Substitutions in a nanobody designed against corrinoid adenosyltransferase

A phenylalanine displayed on a helix marked the site studied on the target, a corrinoid adenosyltransferase from Pseudomonadota. All structures and changes in binding described here were computed, and none was measured.

Target sequence: MGNRLSKLTTRTGDAGETGIAGNRRLSKFHPRIQAIGDVDELNCCVGVLRSHPLPAPLQPVLERIQQELFNLGGELAMPECHLINAEHVDALEAETDRFNASLPPLKDFVLPGGGAAAAAAHMARAVCRRAERSVWAAHAEEALRPALAQYLNRLSDLMFVFCRLLAREAAHDEVLWNKPAAPGSGHPATDGEQGE

Starting nanobody sequence: EVQLVESGGGLVQPGGSLRLSCAASGGTSSIIIIGWFRQAPGKEREFVAAINRVSRTTAYADSVKGRFTISADNSKNTAYLQMNSLKPEDTAVYYCAKIDPFRDSDWGQGTLVTVSS

In silico complex, binder last:
């Protein structure tokens, strides 16, 4: 059996099945196929985040994450390829601690937003949480190594830290720009109704 | 399209070594994970080793850990499988493939490795 040459568009999926590595064909509704798709979407969200101007320390971390997400997708497609391991999970924990060390305790609302980069980070965080659920669903059908879900769990924590960091960068710039000359010259209620 | 060509197979005595090459051509910038697989007569194809060319992450089947080493030379678009301490049970046709979670895999045509006294 020779290799089937791939092209961008094929019609082999028109019967509701898709091919994956190892000649196994699965329903498009199979939980493992769903997990692969959600991890792919997550990686796209990280790509969108990276397209924004970011503080310099974030780019190499996000670049590594994109490579690891591709590897995670590869392991989902072929589970005997142990491409995501404890060291990758530990690295996410270490990065989360490192970036979180400069943030104040969480006392205020964190809204999805706070500038384009922060919003992109929120999207990545939310999609990451869905991808984790999809990996658990795939695991329930056919067991997967714990590192896969652990990686996504820790990645969503890191994305939350990035959301905060990026929103504070934008708010800091806006606060400095608009700082009033006299404190409290306006009423809190008046300021609170100035929706923008 | 991606094309993968294996080479370096042959006959070798137990305990010997061989180095397999997987040369990639065509849209090679899209090849991130390259894997080696093998198929012995009458058996299903099995995973041997994989490498992510960018991150340099590697993975090995338990049966080959410590004996086989996968590497890649990105300037030559080539992956290598160094096989040391070969055993008769390593006798198989060895295939390289692009492992892509989102598209069908591209496979080479295979190279035969025979380990026998």
């Amino acid at each position: 059996m020779g290799n089937r040459l791939s092209k961008l568009t094929t019609r082999t999926g028109d019967a509701g099945e898709t091919g994956i590595a190892g000649n196994r064909r699965l329903s498009k509704f199979h939980p493992r196929i769903q997990a692969i798709g959600d991890v792919d979407e997550l990686n796209c969200c990280v790509g969108v985040l990276r397209s924004h101007p970011l503080p310099a320390p974030l780019q190499p971390v996000l670049e590594r994450i994109q490579q690891e997400l591709f590897n995670l997708g590869g392991e989902l497609a072929m589970p005997e390829c142990h491409l995501i391991n404890a060291e990758h999970v530990d690295a996410l924990e270490a990065e989360t601690d490192r970036f979180n060390a400069s943030l104040p305790p969480l006392k205020d609302f964190v809204l999805p937003g706070g500038g384009a980069a922060a919003a992109a980070a929120h999207m990545a965080r939310a999609v990451c949480r869905r991808a984790e659920r999809s990996v658990w669903a795939a695991h329930a059908e056919e067991a997967l190594r714990p590192a896969l879900a652990q990686y996504l769990n820790r990645l969503s924590d890191l994305m939350f830290v990035f959301c905060r960091l990026l929103a504070r960068e934008a708010a800091h710039d806006e606060v400095l720009w608009n700082k009033p000359a006299a404190p409290g010259s306006g009423h809190p209620a008046t300021d609170g109704e100035q929706g923008e | 399209e991606v094309q993968l060509v294996e080479s370096g197979g042959g006959l070798v005595q137990p305990g010997g070594s061989l180095r397999l090459s997987c040369a990639a051509s065509g849209g090679t910038s899209s090849i991130i994970i390259i894997g080696w697989f093998r198929q012995a007569p009458g058996k299903e194809r099995e995973f041997v080793a994989a490498i992510n060319r960018v991150s340099r992450t590697t993975a090995y089947a338990d049966s080959v850990k410590g004996r086989f080493t996968i590497s890649a030379d990105n300037s030559k678009n080539t992956a290598y499988l160094q096989m040391n301490s070969l055993k008769p049970e390593d006798t198989a046709v060895y295939y390289c493939a692009k492992i892509d979670p989102f598209r069908d895999s591209d496979w080479g045509q295979g190279t035969l490795v025979t380990v026998s006294s």

Numbering is sequential along each chain and follows no antibody scheme. In the starting model, target F70 lay against I32 and I33 of the binder's CDR1 loop and P101 and F102 of its CDR3. CDR2 met target Q67, N71, C81 and L83, while framework residues F37 and F47 covered target loop residues M78, E80 and C81. Each round made substitutions in the baseline, the best binder so far, and was judged against it.

Round 1. Upon N52R, T57S and D104N, the complex was predicted to form far less readily. In CDR2, N52 had hydrogen-bonded to target N71 and T57 had rested on target L83. The variant could not be placed reliably, so crowding by the long arginine remained a conjecture.

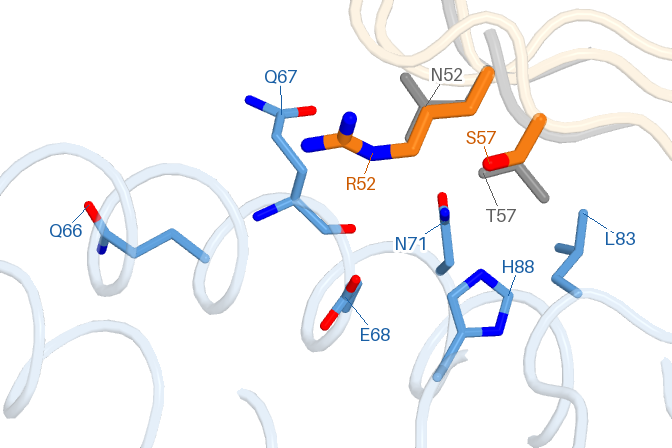
N52R and T57S overlaid on the earlier pose near target Q67, N71 and L83, with old side chains gray, new ones orange and target residues blue. These views use one predicted model apiece and draw its polar contacts as dashes; the discussion ignores those that don't recur across predictions.

Round 2. Once F102R, D104P and S105L were introduced into CDR3, the nanobody became a tighter binder in the model, and the new baseline. R102 kept the contact with target D40 but gave up I36 and F70. P104 grazed target G19, and L105 lay against target G22 and M78, whereas serine had only brushed A21. Charge complementarity, a stiffer loop and added nonpolar contact may each have contributed.

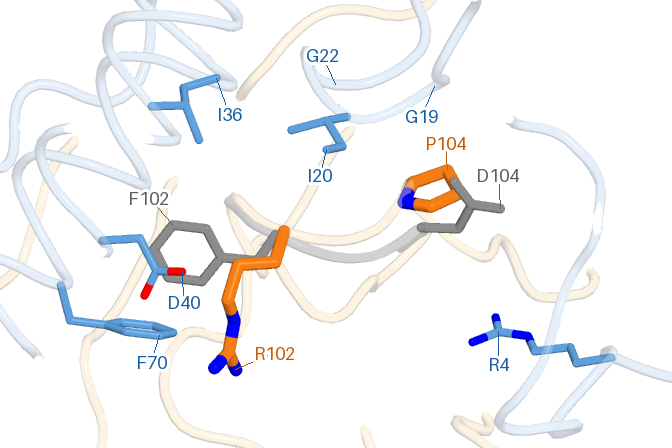
F102R and D104P with target G19, I36, D40 and F70.

Round 3. In this model, P101G, P104A and L105S appeared to leave the nanobody far worse at binding. P101 had sat against target F70, G73 and G74, whereas glycine made only glancing contacts. A104 and S105 had no persistent partners, and R102 lost target D40. Removing both prolines may have loosened CDR3.

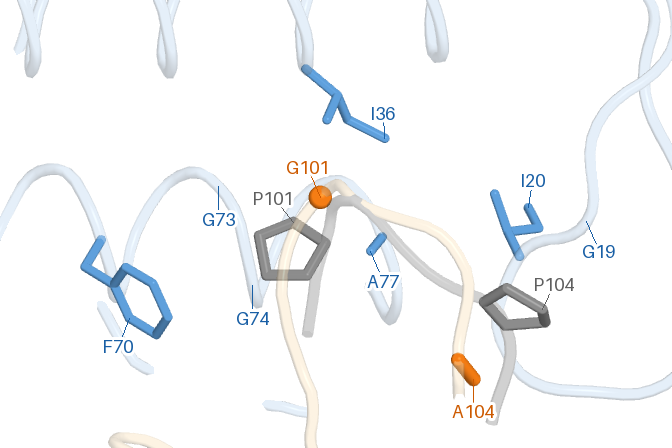
P101G and P104A with target G19, F70, G73 and G74.

Round 4. With T57M and L105G, the modelled complex formed far less readily. The binder shifted, moving position 57 from target L83 to Q67 and E68, and G105 lacked the side chain that had reached target G22 and M78. Binder I99 gained target G74, but V54 and A59 lost target Q67 and H82, respectively.

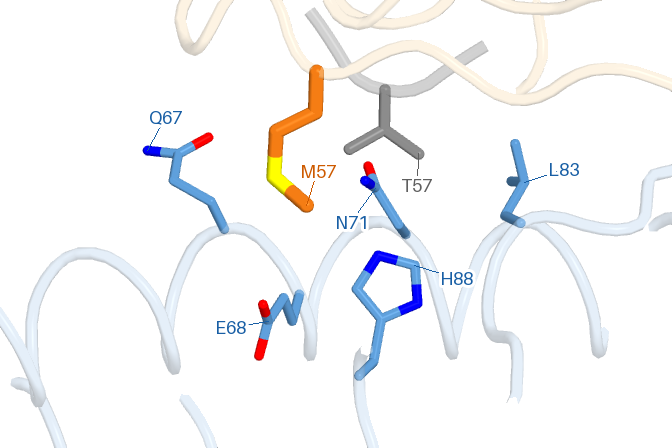
T57M with target Q67, E68 and L83.

Round 5. Once I33S and T58W were introduced, predicted binding became much weaker. No dependable pose emerged. Serine removed the hydrophobic side chain that had met target F70 and N71, while tryptophan added bulk to CDR2 at the edge of target H82 and L83. Either could have been responsible.

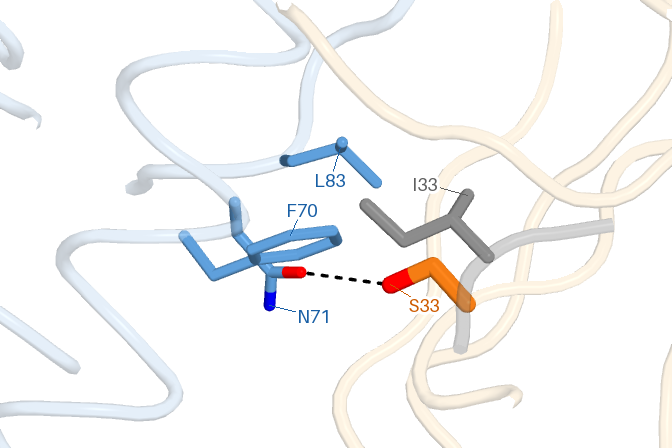
I33S with target F70, N71 and L83.

Round 6. In this model, A50R and D106S appeared to make binding far worse. A50 in CDR2 had only grazed target C81, as D106 in CDR3 had grazed target R4 and L5. These faint contacts did not explain the result, and the variant's position was unresolved, although arginine may have lacked room.

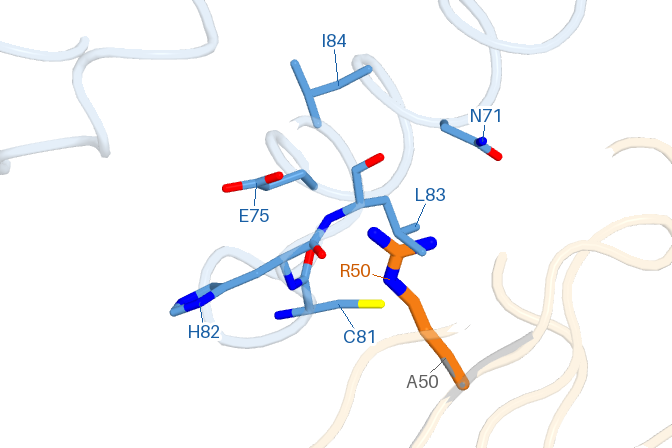
A50R overlaid on the earlier pose near target E75, C81 and L83.

Round 7. Upon N52F, P101S and D106G, the complex was computed to form far less readily. No reliable arrangement was found. Phenylalanine could not supply the side-chain hydrogen bonds that N52 made to target Q67 and N71 in the baseline, and serine lacked the ring that had fitted against target F70, G73 and G74.

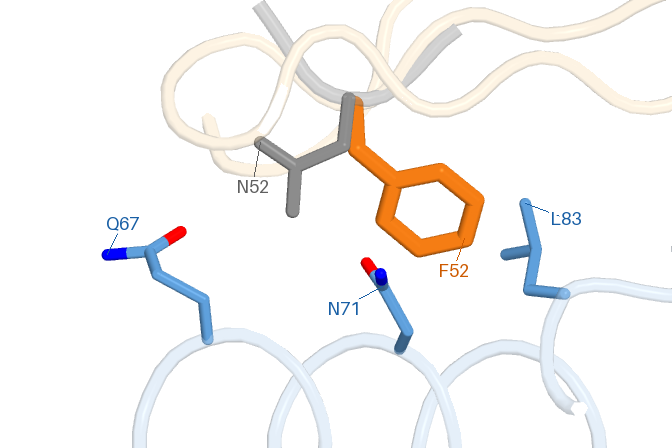
N52F overlaid on the earlier pose near target Q67, N71 and L83.

Round 8. Once V54G, T58Q and R102T were introduced, the nanobody was predicted to bind more tightly, and all three were carried forward. In CDR2, G54 only skimmed target Q67, where valine had packed, and Q58 stayed marginal to target H82. T102 exchanged target D40 for light contact with T18, G19 and I36. These sparser contacts did not account for the gain.

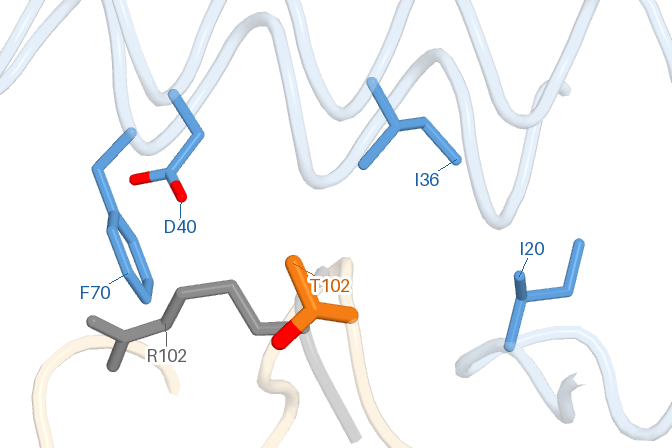
R102T with target I36, D40 and F70.

Round 9. In this model, I33L, T102Y and L105F appeared to leave the nanobody worse at binding. L33 added target L83 to its F70 contact, Y102 covered target I36, D40 and F70, and F105 moved from target A21 to G22 and M78. However, the binder shifted, P104 left target G19, and a backbone-to-backbone hydrogen bond between binder R103 and target A21 disappeared. The larger side chains may have displaced CDR3.

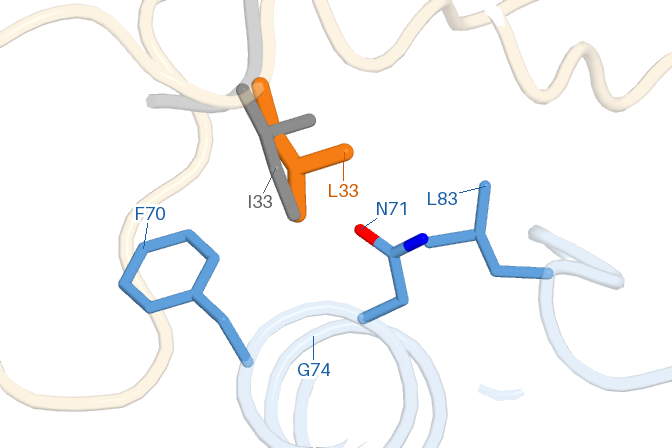
I33L with target F70, N71 and L83.

Round 10. With A50S, P101I and P104I, the predicted complex formed far less readily. The variant had no trustworthy pose. Branched isoleucines may have fitted poorly where P101 had met the target helix and P104 had met target G19, although an effect of the new hydroxyl near target C81 could not be excluded.

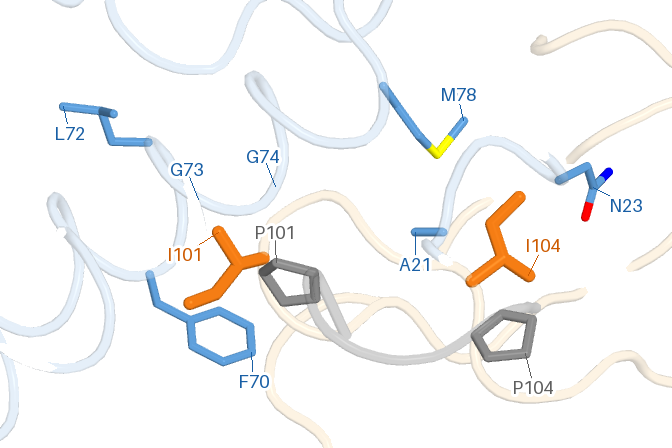
P101I and P104I overlaid on the earlier pose near target A21, F70, G73 and G74.

Round 11. Once N52L and A59G were introduced, the nanobody became a much weaker binder in the model. Its placement was uncertain. Leucine resembled asparagine in size but could not hydrogen-bond to target Q67 and N71, and glycine removed the CDR2 methyl group that had nestled among target C81, H82 and L83.

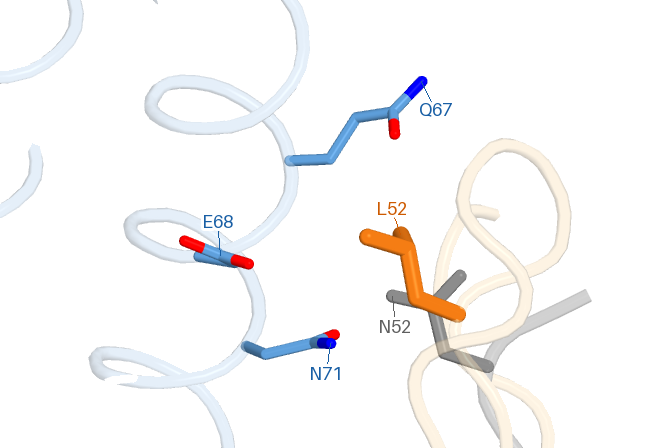
N52L with target Q67, E68 and N71.

Round 12. In this model, N52F, I99R and L105N appeared to leave binding far poorer. No credible pose was obtained. Besides removing the amide that had bonded to target Q67 and N71, the substitutions put charged or polar groups where CDR3 had made nonpolar contact with target M78 and A21.

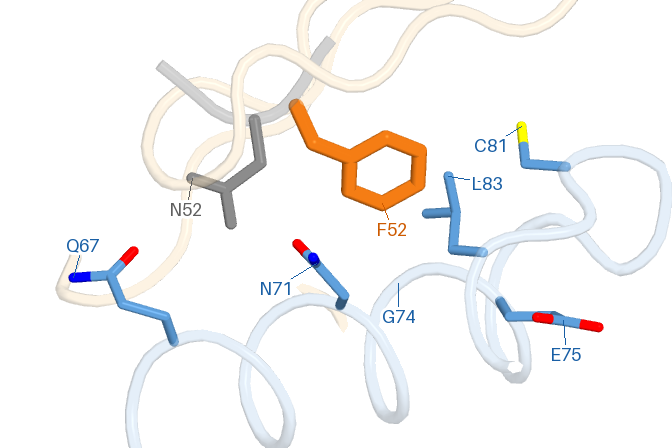
N52F with target Q67, N71 and L83.

Round 13. Upon A59G and P101L, the complex was expected to form far less readily. The new contacts could not be established. Glycine may have left a gap beside target C81, H82 and L83, and leucine may have been too large for the close approach to target G73 and G74.

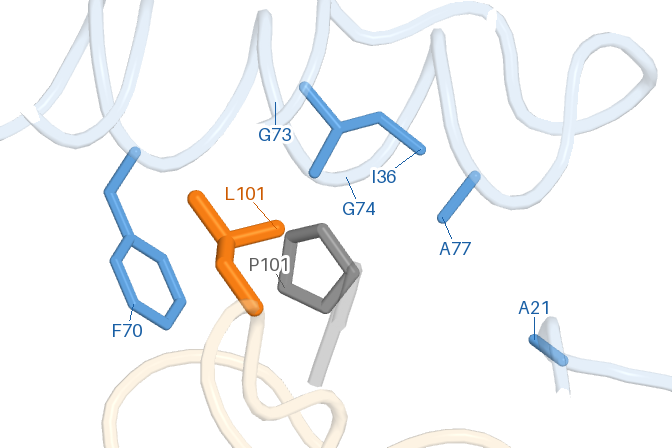
P101L with target F70, G73 and G74.

Round 14. Once N52T, T102K and P104A were introduced, predicted binding became neither appreciably tighter nor weaker, and the baseline was retained. T52 touched target N71 and L83 without the former hydrogen bonds, K102 formed a salt bridge with target D40, and A104 gave up target G19. Binder R103 and L105 both lost target A21, while I33 replaced A59 against target L83. Gains and losses may have cancelled.

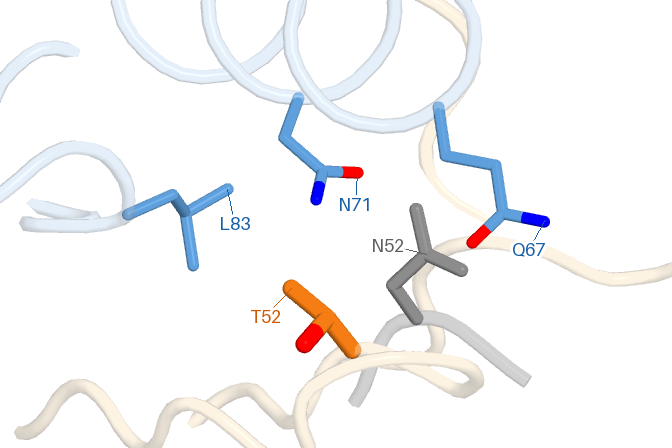
N52T with target Q67, N71 and L83.

Round 15. In this model, P104D and L105N appeared to leave the nanobody far worse at binding. The binder moved, these positions left target G19 and A21 for the vicinity of T9, and R103 lost its backbone bond to target A21. The polar pair seemed less suited to this target strand than proline and leucine.

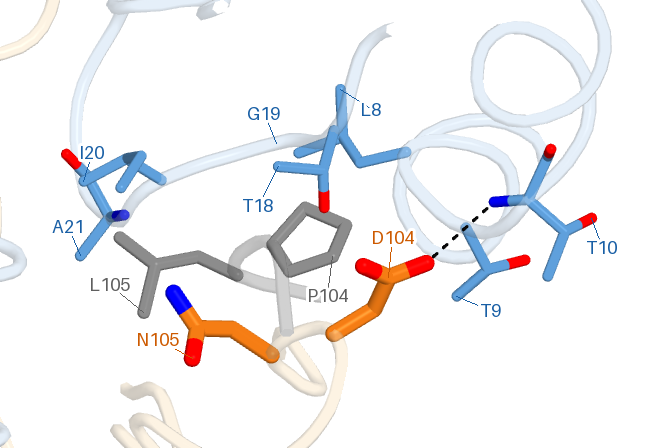
P104D and L105N near target T9, G19 and A21, with the old binder overlaid on the new pose.

Round 16. With I33M and R103Y, the computed complex formed far less readily. M33 reached target N71 and L83 as well as F70, and T102 gained target D40. Y103, however, lost the backbone bond to target A21, and A59 parted from target H82. The added contacts apparently did not compensate.

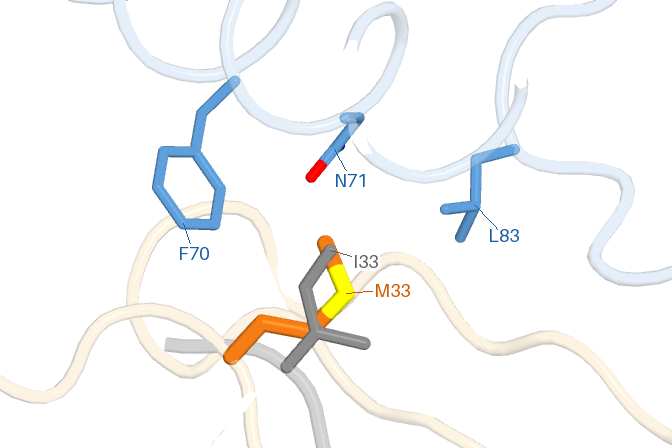
I33M with target F70, N71 and L83.

Round 17. Once G54N and A59E were introduced, modelled binding became much weaker. The variant could not be positioned with confidence. G54 had scarcely met target Q67, whereas A59 had fitted against target C81, H82 and L83, where a longer, charged side chain was plausibly hard to accommodate.

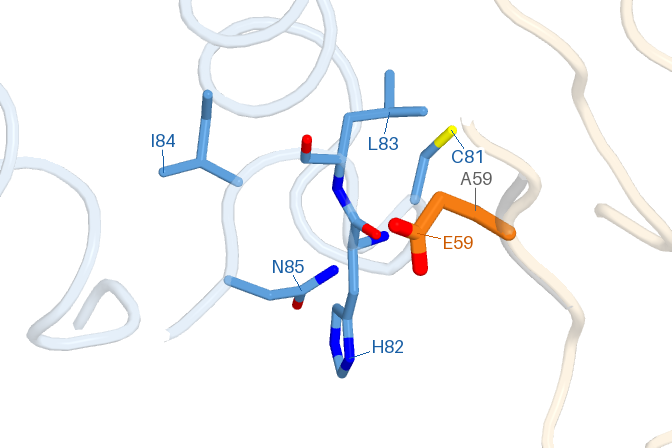
A59E overlaid on the earlier pose near target C81, H82 and L83.

Round 18. In this model, G54Y and T102R appeared to leave the nanobody better at binding, and both were kept. Y54 lay against target Q67, which glycine had only skimmed, and R102 replaced the light contacts of threonine with a salt bridge to target D40. The broad ring, the charge pair or both may have helped.

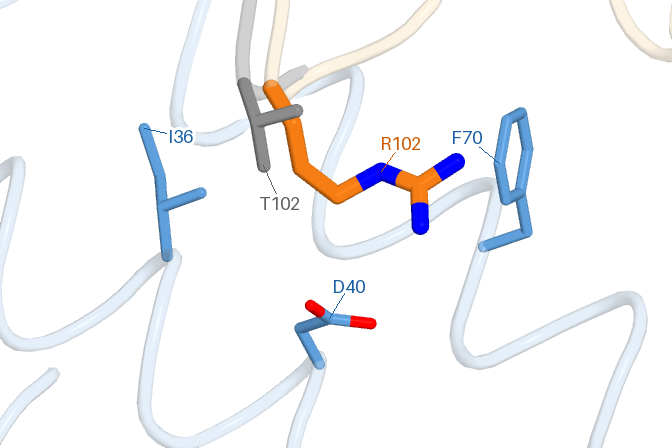
T102R with target I36, D40 and F70.

The round 18 design was the best overall. It carried V54Y, T58Q, F102R, D104P and S105L, had a confidently modelled interface, and was predicted to bind far better than the starting nanobody.

Final sequence: EVQLVESGGGLVQPGGSLRLSCAASGGTSSIIIIGWFRQAPGKEREFVAAINRYSRTQAYADSVKGRFTISADNSKNTAYLQMNSLKPEDTAVYYCAKIDPRRPLDWGQGTLVTVSS

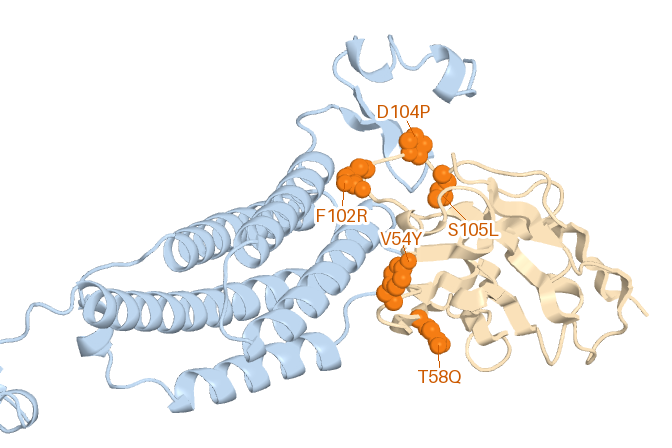
The final complex, with the target pale blue, the binder pale orange and side chains that differ from the start shown as orange spheres.

Because no round changed a single residue, the preferences at each position were inferences. The predictions favored hydrophobic cover of target F70 by binder I32, I33 and P101, with the compact proline lying over target G73 and G74. Binder F37, I99 and F47 supplied nonpolar surface for target M78, E80 and C81. In CDR2, they favored a small polar residue at 52 facing target N71, threonine at 57 and alanine at 59 beside target L83, and tyrosine at 54 on target Q67, although glycine at 54 also featured in a gain.

In CDR3, the predictions favored arginine at 102 opposite target D40, though threonine showed that the charge was not essential. They also favored P104 and L105 along the target strand, with the R103 backbone bonded to target A21. They disfavored designs with bulky or nonpolar residues at 52, replacements of I33, A59 or P101, or glycine or polar residues at 105. Extra side-chain contact brought no predicted gain when CDR3 lost its backbone bond to that strand.